# Minibinder design review: thioredoxin

The target is thioredoxin from Taeniidae.

Target sequence: MSGEPSTTAVRHVDAEGLKRVLGDNRLVVINFCAPWCGPCRLLAPKVEQLAKQHQDIIFVKVDIDECEEVSAQYNVSALPTLIAVRNGHIVGRVVGASEADLQQMVNANRDQC

Starting binder sequence: SESYYFREGKRWIRRAKSPGQARRIYERVLEHARLYGSPMSEEEREELRRLVERVVRELERRAQ

Here is the predicted structure of the unmutated complex.
Amino acid sequence: MSGEPSTTAVRHVDAEGLKRVLGDNRLVVINFCAPWCGPCRLLAPKVEQLAKQHQDIIFVKVDIDECEEVSAQYNVSALPTLIAVRNGHIVGRVVGASEADLQQMVNANRDQC
Amino acid sequence: SESYYFREGKRWIRRAKSPGQARRIYERVLEHARLYGSPMSEEEREELRRLVERVVRELERRAQ
């Protein structure tokens, strides 16, 4: 059995990378964050855990200071903000570093048939 | 010692690549310091404001 090893399951994307990912029909979870954000750092291990547990879900992170247009498009102000998107529609939003809320958003949206 | 968001704000404002990026870091750091209960002192806020203004002017000058 072979698979390409990855050091992180959450991929850092710019606006072009995000656009490509959102063209996929899988659930996409966007972690809006910044390197200076303490709560973002605290939540990051949980996001990685979920990304590894749910390989059918695309997890990406966007640095809002690099991608101003994207943060405005999604009306992101407080960090972290995690947004779940499927087929071009926002299906969930978590504001703040709540592991429980993030888990609930993932559970609620991965089971849509 | 320095408050967390003041130290991080200075670090990342100095590394900004555009005036927009510098201003966004400044605004968001102030917001998050208040939001997450790690407020900056008046002196720290003033110093951060002067820093972002200097960085923005330098970046705008280089773009000409």

All structures and binding effects here are computed, not measured, and may be mistaken.

## 1. Mutant E31K/H32N

In the starting binder, our first incumbent, both positions lie on helix 2. Glu31 has no consistent target contact, while His32 rests against target Trp36, Ala78 and Leu79 and hydrogen-bonds to the Leu79 backbone.

E31K/H32N has essentially no effect on predicted binding, so the incumbent stays. Lys31 grazes target Ser77, and Asn32 keeps the histidine's contacts except Ala78. A smaller polar side chain can apparently supply the same backbone bond.

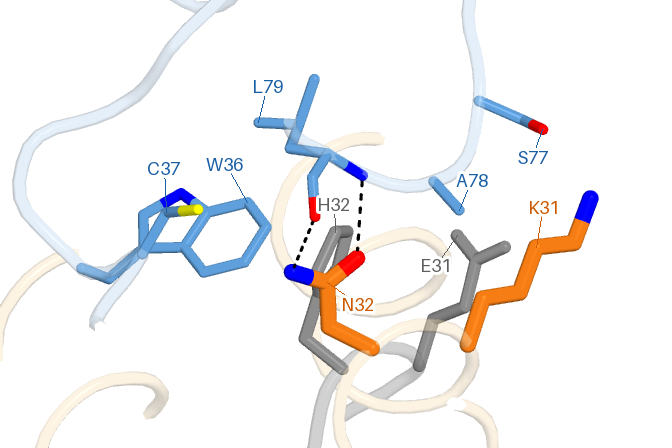
H32N and E31K near target Trp36, Ser77, Ala78 and Leu79, with old side chains gray, new ones orange and target residues blue. The close-ups each come from a single predicted structure, whose polar contacts are dashed; some don't hold up in repeat predictions, and the text doesn't count them.

## 2. Mutant R11K/G20Y

Neither Arg11 on binder helix 1 nor Gly20 on helix 2 reliably touches the target.

Under R11K/G20Y, predicted affinity moves sharply upward, and the mutant becomes the incumbent. Tyr20 lies against target Glu68, with which binder Arg28 gains a salt bridge. Lys11 sits near the like charge of target Arg41. The added Glu68 contacts may explain the gain, but neither mutation is tested alone.

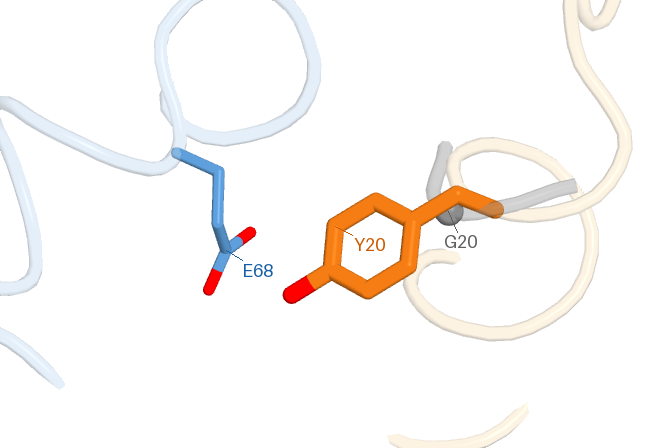
G20Y beside target Glu68.

## 3. Mutant E31A

Glu31, on binder helix 2, still has no lasting target contact.

With E31A, the binder is predicted to hold the target much more tightly, and the mutation is carried forward. Ala31 makes no lasting contact either, so the contacts do not explain the gain. Alanine's preference for helices might contribute.

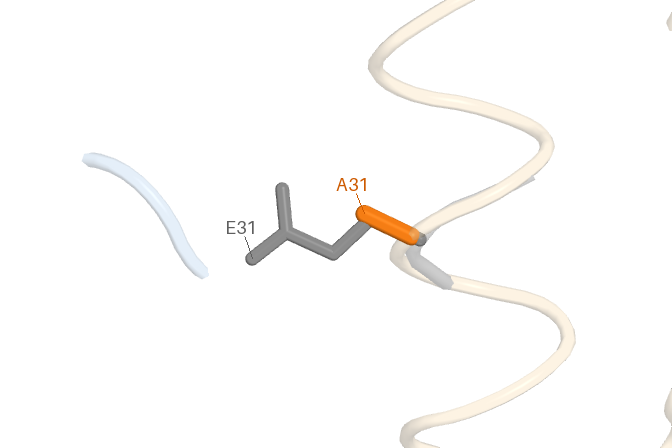
E31A, with no target residue close enough to draw.

## 4. Mutant Y5V

Tyr5, on binder helix 1, leans on target Trp36.

Once Y5V is in place, the binder is expected to bind far more loosely, and the incumbent stands. The complex cannot be modelled reliably. Losing an aromatic neighbour of Trp36 may be costly in this particular background.

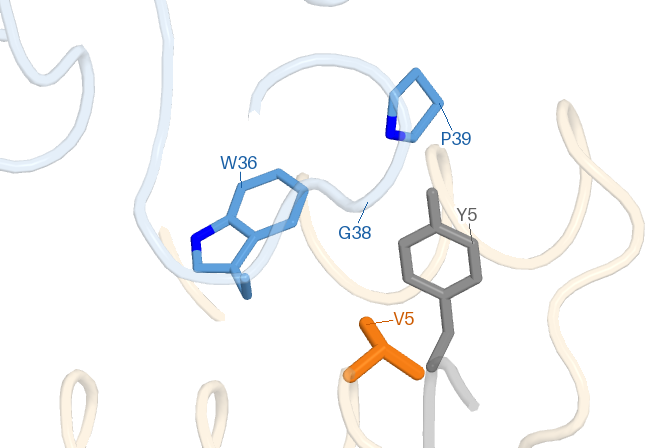
Y5V near target Trp36, Gly38 and Pro39.

## 5. Mutant Y5V/W12A/R15K

All three positions are on binder helix 1. Tyr5 touches target Trp36, Trp12 covers target Pro35 and Trp36, and Arg15 has no regular partner.

Under this mutant, the predicted interaction is about unchanged, and the incumbent stays. Val5 contacts Trp36, Ala12 skims Trp36 and target Asp65, and Lys15 remains unengaged. Binder Tyr4 moves its backbone hydrogen bond from Trp36 to Pro35 and settles against Trp36 and target Arg41, while binder Glu8 loses its Arg41 salt bridge. The two added mutations offset the cost of Y5V, perhaps by letting helix 1 reseat.

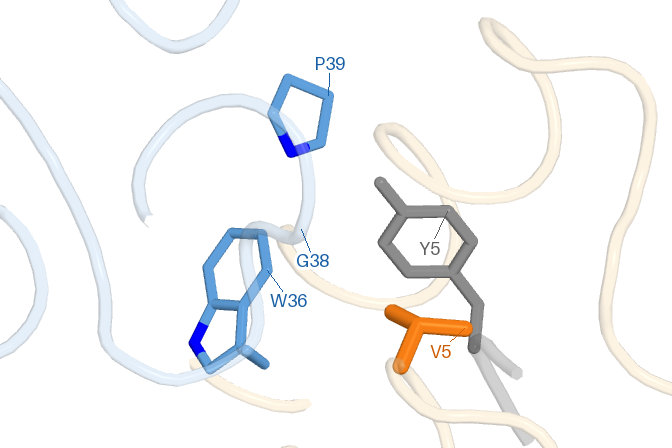
Y5V with target Trp36, Gly38 and Pro39.

## 6. Mutant Y4R/V29L/L35K

Binder Tyr4, on helix 1, lies against target Gly38 and hydrogen-bonds to the backbones of Gly38 and Trp36. On helix 2, Val29 meets target Trp36 and Leu35 brushes target Ala78.

Y4R/V29L/L35K greatly weakens predicted binding and is dropped. No dependable pose emerges. Arg4 might be repelled by target Arg41, or Leu29 might crowd Trp36, but the three effects cannot be separated.

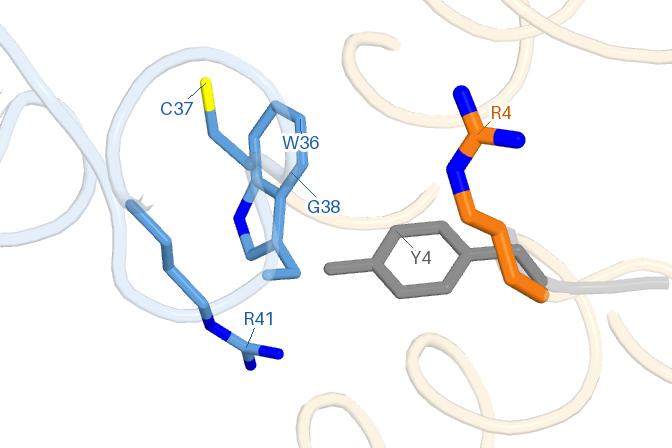
Y4R laid onto the incumbent's pose, near target Trp36, Gly38 and Arg41.

## 7. Mutant Y5V/W12A/Y20G

Binder Tyr5 and Trp12 both contact target Trp36, and Trp12 also reaches target Pro35. Tyr20 rests on target Glu68.

Under Y5V/W12A/Y20G, computed affinity moves upward, making this the incumbent. Val5 and Ala12 touch the target only lightly, and Gly20 has no steady contact. As in mutant 5, binder Tyr4 bonds to the Pro35 backbone and lies against target Trp36 and Arg41, while the salt bridge from binder Glu8 disappears.

Both mutants that tolerate Val5 contain Ala12, suggesting that the pair allows another fit of helix 1. Tyr20 is evidently dispensable here.

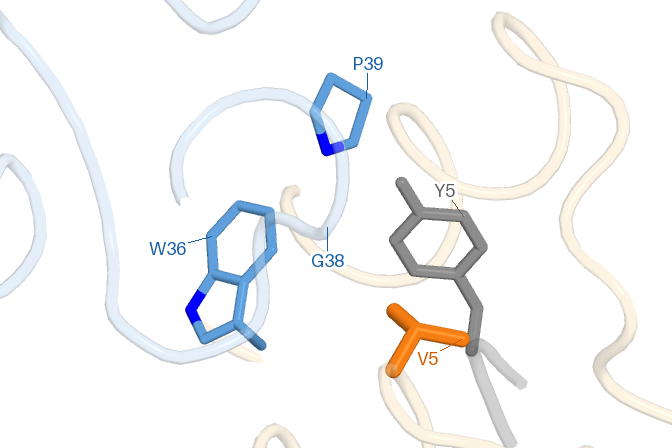
Y5V alongside target Trp36, Gly38 and Pro39.

## 8. Mutant Y4H

Binder Tyr4 now hydrogen-bonds to the backbone of target Pro35 and contacts target Trp36, Gly38 and Arg41.

With Y4H, the binder is predicted to bind much like the incumbent, which is retained. His4 keeps the Pro35 bond and the packing against Trp36 and Arg41, loses Gly38, and adds a hydrogen bond to Arg41. Either polar ring seems able to serve.

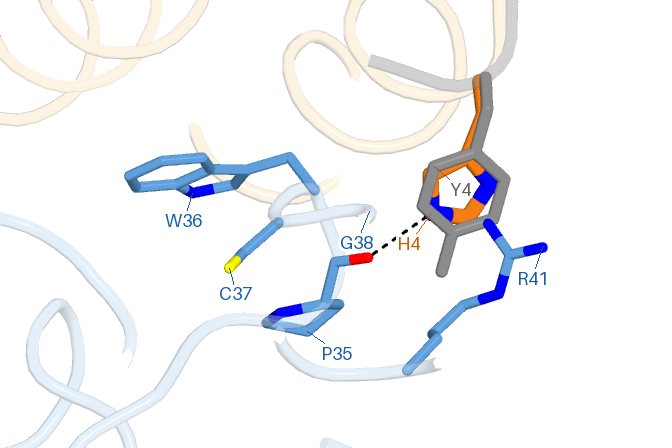
Y4H among target Pro35, Trp36, Gly38 and Arg41.

## 9. Mutant R28H

Arg28, on binder helix 2, lies against target Trp36, Ile64 and Glu68 and forms salt bridges with target Asp65 and Glu68.

Once R28H is made, modelled binding is far looser, so Arg28 stays. His28 still touches Trp36 and Ile64 and hydrogen-bonds to Asp65, but both salt bridges vanish. Histidine is probably too short and too seldom charged to engage both acids.

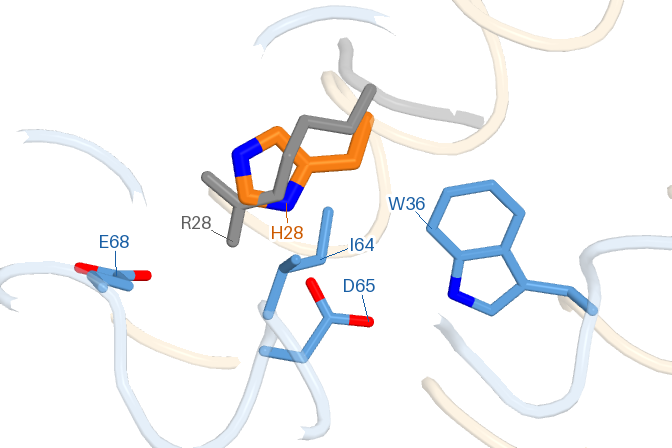
R28H near target Trp36, Ile64, Asp65 and Glu68.

## 10. Mutant G9R

Gly9, on binder helix 1, only just reaches target Trp36.

Under G9R, the predicted interaction is strongly disfavoured, and Gly9 is kept. Arg9 contacts Trp36, but binder Arg28 and Val29 lose their hold on it, and Tyr4 leaves target Gly38. The long side chain likely takes up room that Trp36 needs to nestle against helix 2.

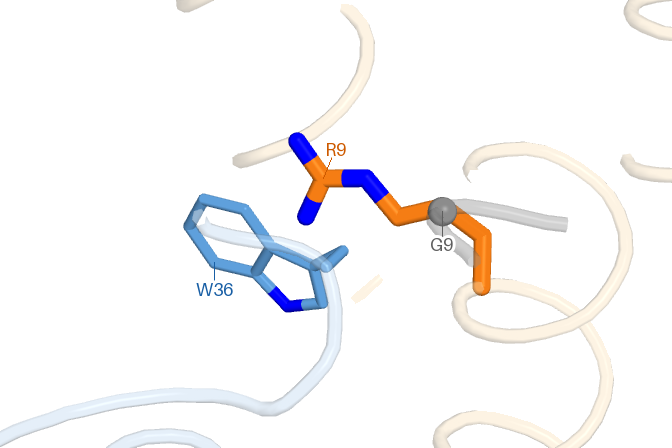
G9R beside target Trp36.

## 11. Mutant R28L

Binder Arg28 combines packing on target Trp36 and Ile64 with charge pairing to target Asp65 and Glu68.

R28L severely weakens predicted binding and is set aside. Leu28 retains Trp36 and Ile64 and adds target Ser77, but cannot form salt bridges. Binder Arg24 also loses its bridge to Glu68, bonding to the backbone of target Val76 instead. Nonpolar contact alone appears insufficient.

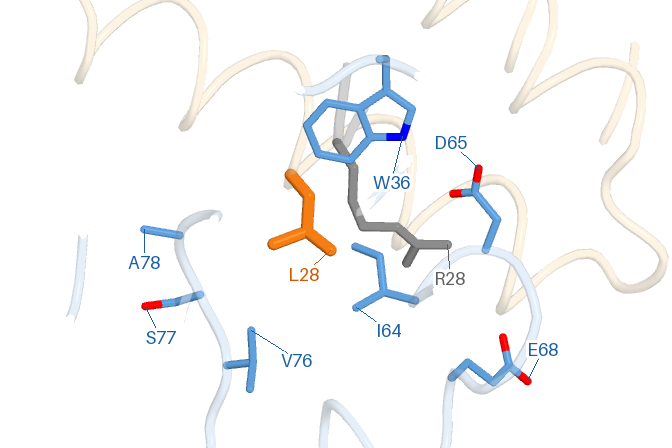
R28L amid target Trp36, Ile64, Asp65, Glu68 and Ser77.

## 12. Mutant R28Y

This mutation replaces the same binder arginine, which spans target Trp36, Ile64, Asp65 and Glu68.

Under R28Y, expected affinity falls steeply, and the incumbent remains. The binder has no trustworthy placement on the target. Tyrosine lacks the positive charge, and its rigid ring may also fit poorly.

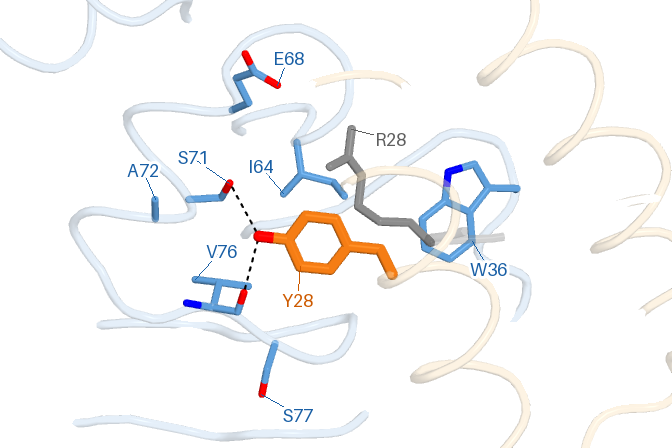
R28Y near target Trp36, Ile64 and Glu68.

## 13. Mutant R7I/E8K/R24F

On binder helix 1, Arg7 has no stable contact and Glu8 touches target Pro35 and Trp36. On helix 2, Arg24 forms a salt bridge with target Glu68.

With R7I/E8K/R24F, the binder is predicted to bind much more loosely, and nothing is carried forward. Ile7 remains unengaged, Lys8 keeps only Trp36, and Phe24 lies against target Ile64 and Glu68. Binder Arg28 loses both its salt bridges too. This wider loss of charge pairing is a plausible cause, though no single mutation can be blamed.

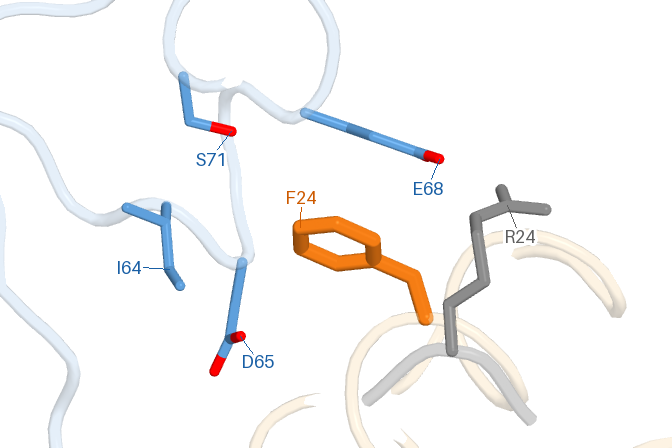
R24F near target Ile64, Asp65 and Glu68.

## 14. Mutant G9L/R15E/Q21S

On binder helix 1, Gly9 grazes target Trp36 and Arg15 grazes target Pro35. Gln21, on helix 2, hydrogen-bonds to the backbone of target Asp65.

Once these mutations are introduced, predicted binding is far weaker, and the incumbent holds. The modelled pose is too uncertain to interpret. Bulk at position 9 would echo G9R, but the charge reversal at 15 or the shorter reach of Ser21 could also matter.

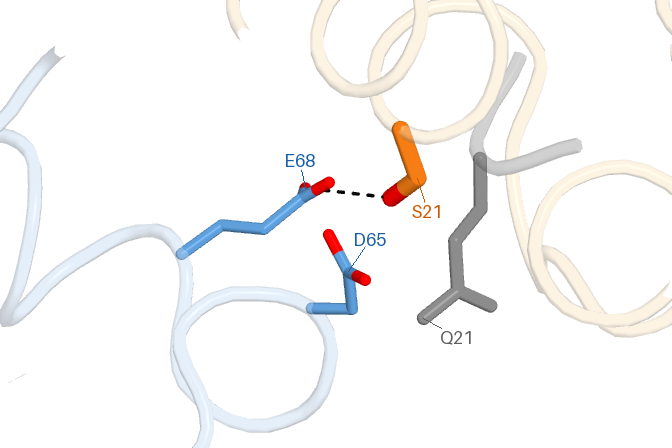
Q21S near target Asp65 and Glu68.

## 15. Mutant V5Y/H32Q

Binder Val5 brushes target Trp36, while His32 now sits against target Trp36, Cys37 and Pro39.

Under V5Y/H32Q, the computed interaction is heavily disfavoured, and both mutations are discarded. Tyr5 regains its packing on Trp36. Gln32 keeps Trp36 but trades Cys37 and Pro39 for target Ala78 and Leu79, bonding to the backbones of target Ser77 and Leu79. Binder Tyr4 loses target Arg41, and Glu8 loses target Pro35. The new bonds may come at the expense of the overall fit, with either mutation potentially responsible.

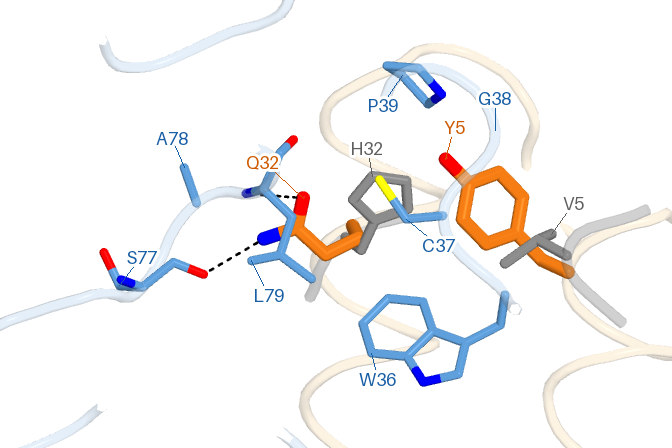
H32Q and V5Y around target Trp36, Cys37, Pro39, Ser77 and Leu79.

## 16. Mutant E8L/R28Y

Binder Glu8 contacts target Pro35 and Trp36, and Arg28 bridges target Asp65 and Glu68.

E8L/R28Y markedly weakens predicted binding and is not kept. No reliable complex is found. R28Y alone behaves similarly, so Leu8 offers no rescue and its own effect is unknown.

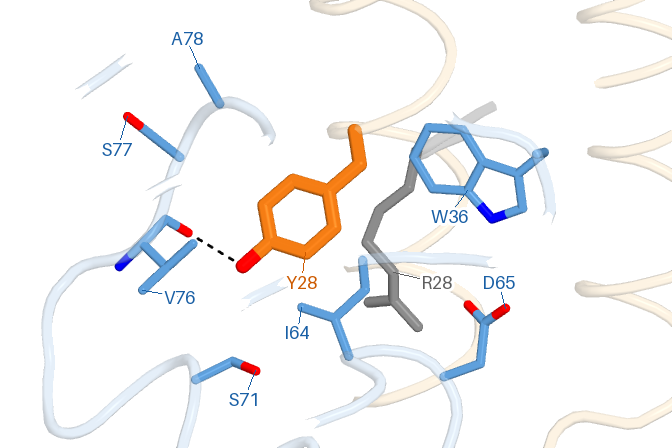
R28Y near target Trp36, Ile64 and Asp65.

## 17. Mutant R28M

Binder Arg28 rests on target Trp36 and Ile64 while pairing with target Asp65 and Glu68.

Under R28M, predicted affinity moves far downward, and the incumbent stays. Met28 keeps Trp36 and Ile64 and spreads along target Val76 through Leu79, but engages neither acid. Even a long, flexible side chain fails to substitute, pointing again to charge.

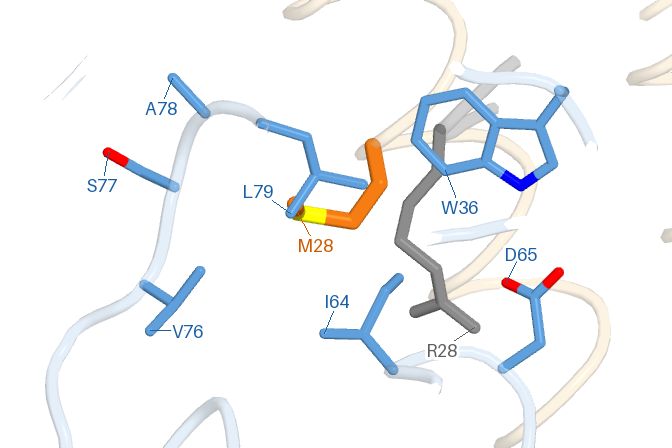
R28M among target Trp36, Ile64, Asp65 and Val76 through Leu79.

## The resulting design and what the target wants

The best design is mutant 7, which differs from the start by Y5V/R11K/W12A/E31A. It is predicted to bind far better than the starting binder, with a confidently modelled interface.

Final binder sequence: SESYVFREGKKAIRRAKSPGQARRIYERVLAHARLYGSPMSEEEREELRRLVERVVRELERRAQ

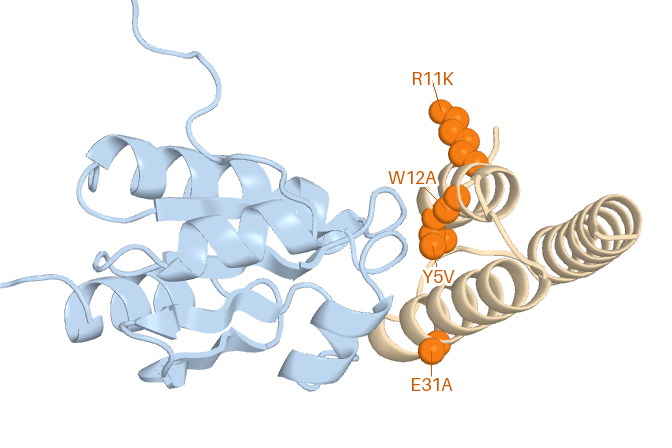
The final complex, with the target pale blue, the binder pale orange and side chains that differ from the start as orange spheres.

The predictions favor a binder that surrounds target Trp36 without crowding it. Binder Tyr4, Glu8, Arg28, Val29 and His32 all contact that ring. Position 4 suits a polar aromatic, tyrosine or histidine, that can hydrogen-bond to the target Pro35 backbone. Glycine is preferred at position 9, and Val5 is tolerated only in mutants that also have Ala12.

The clearest preference is for arginine at binder position 28, which packs against target Trp36 and Ile64 while pairing with Asp65 and Glu68. Binder Arg24, Gln21 and Ile25 also engage this acidic patch, and binder Tyr36 contacts target Pro39 and bonds to the Leu79 backbone, though none of these four is tested alone. Alanine is favored over glutamate at binder position 31 despite making no steady contact.

The predictions argue against uncharged replacements for Arg28, bulk at position 9, and shrinking Tyr5 on its own. Extra contacts are not expected to help when they cost the salt bridges or disturb the packing around target Trp36.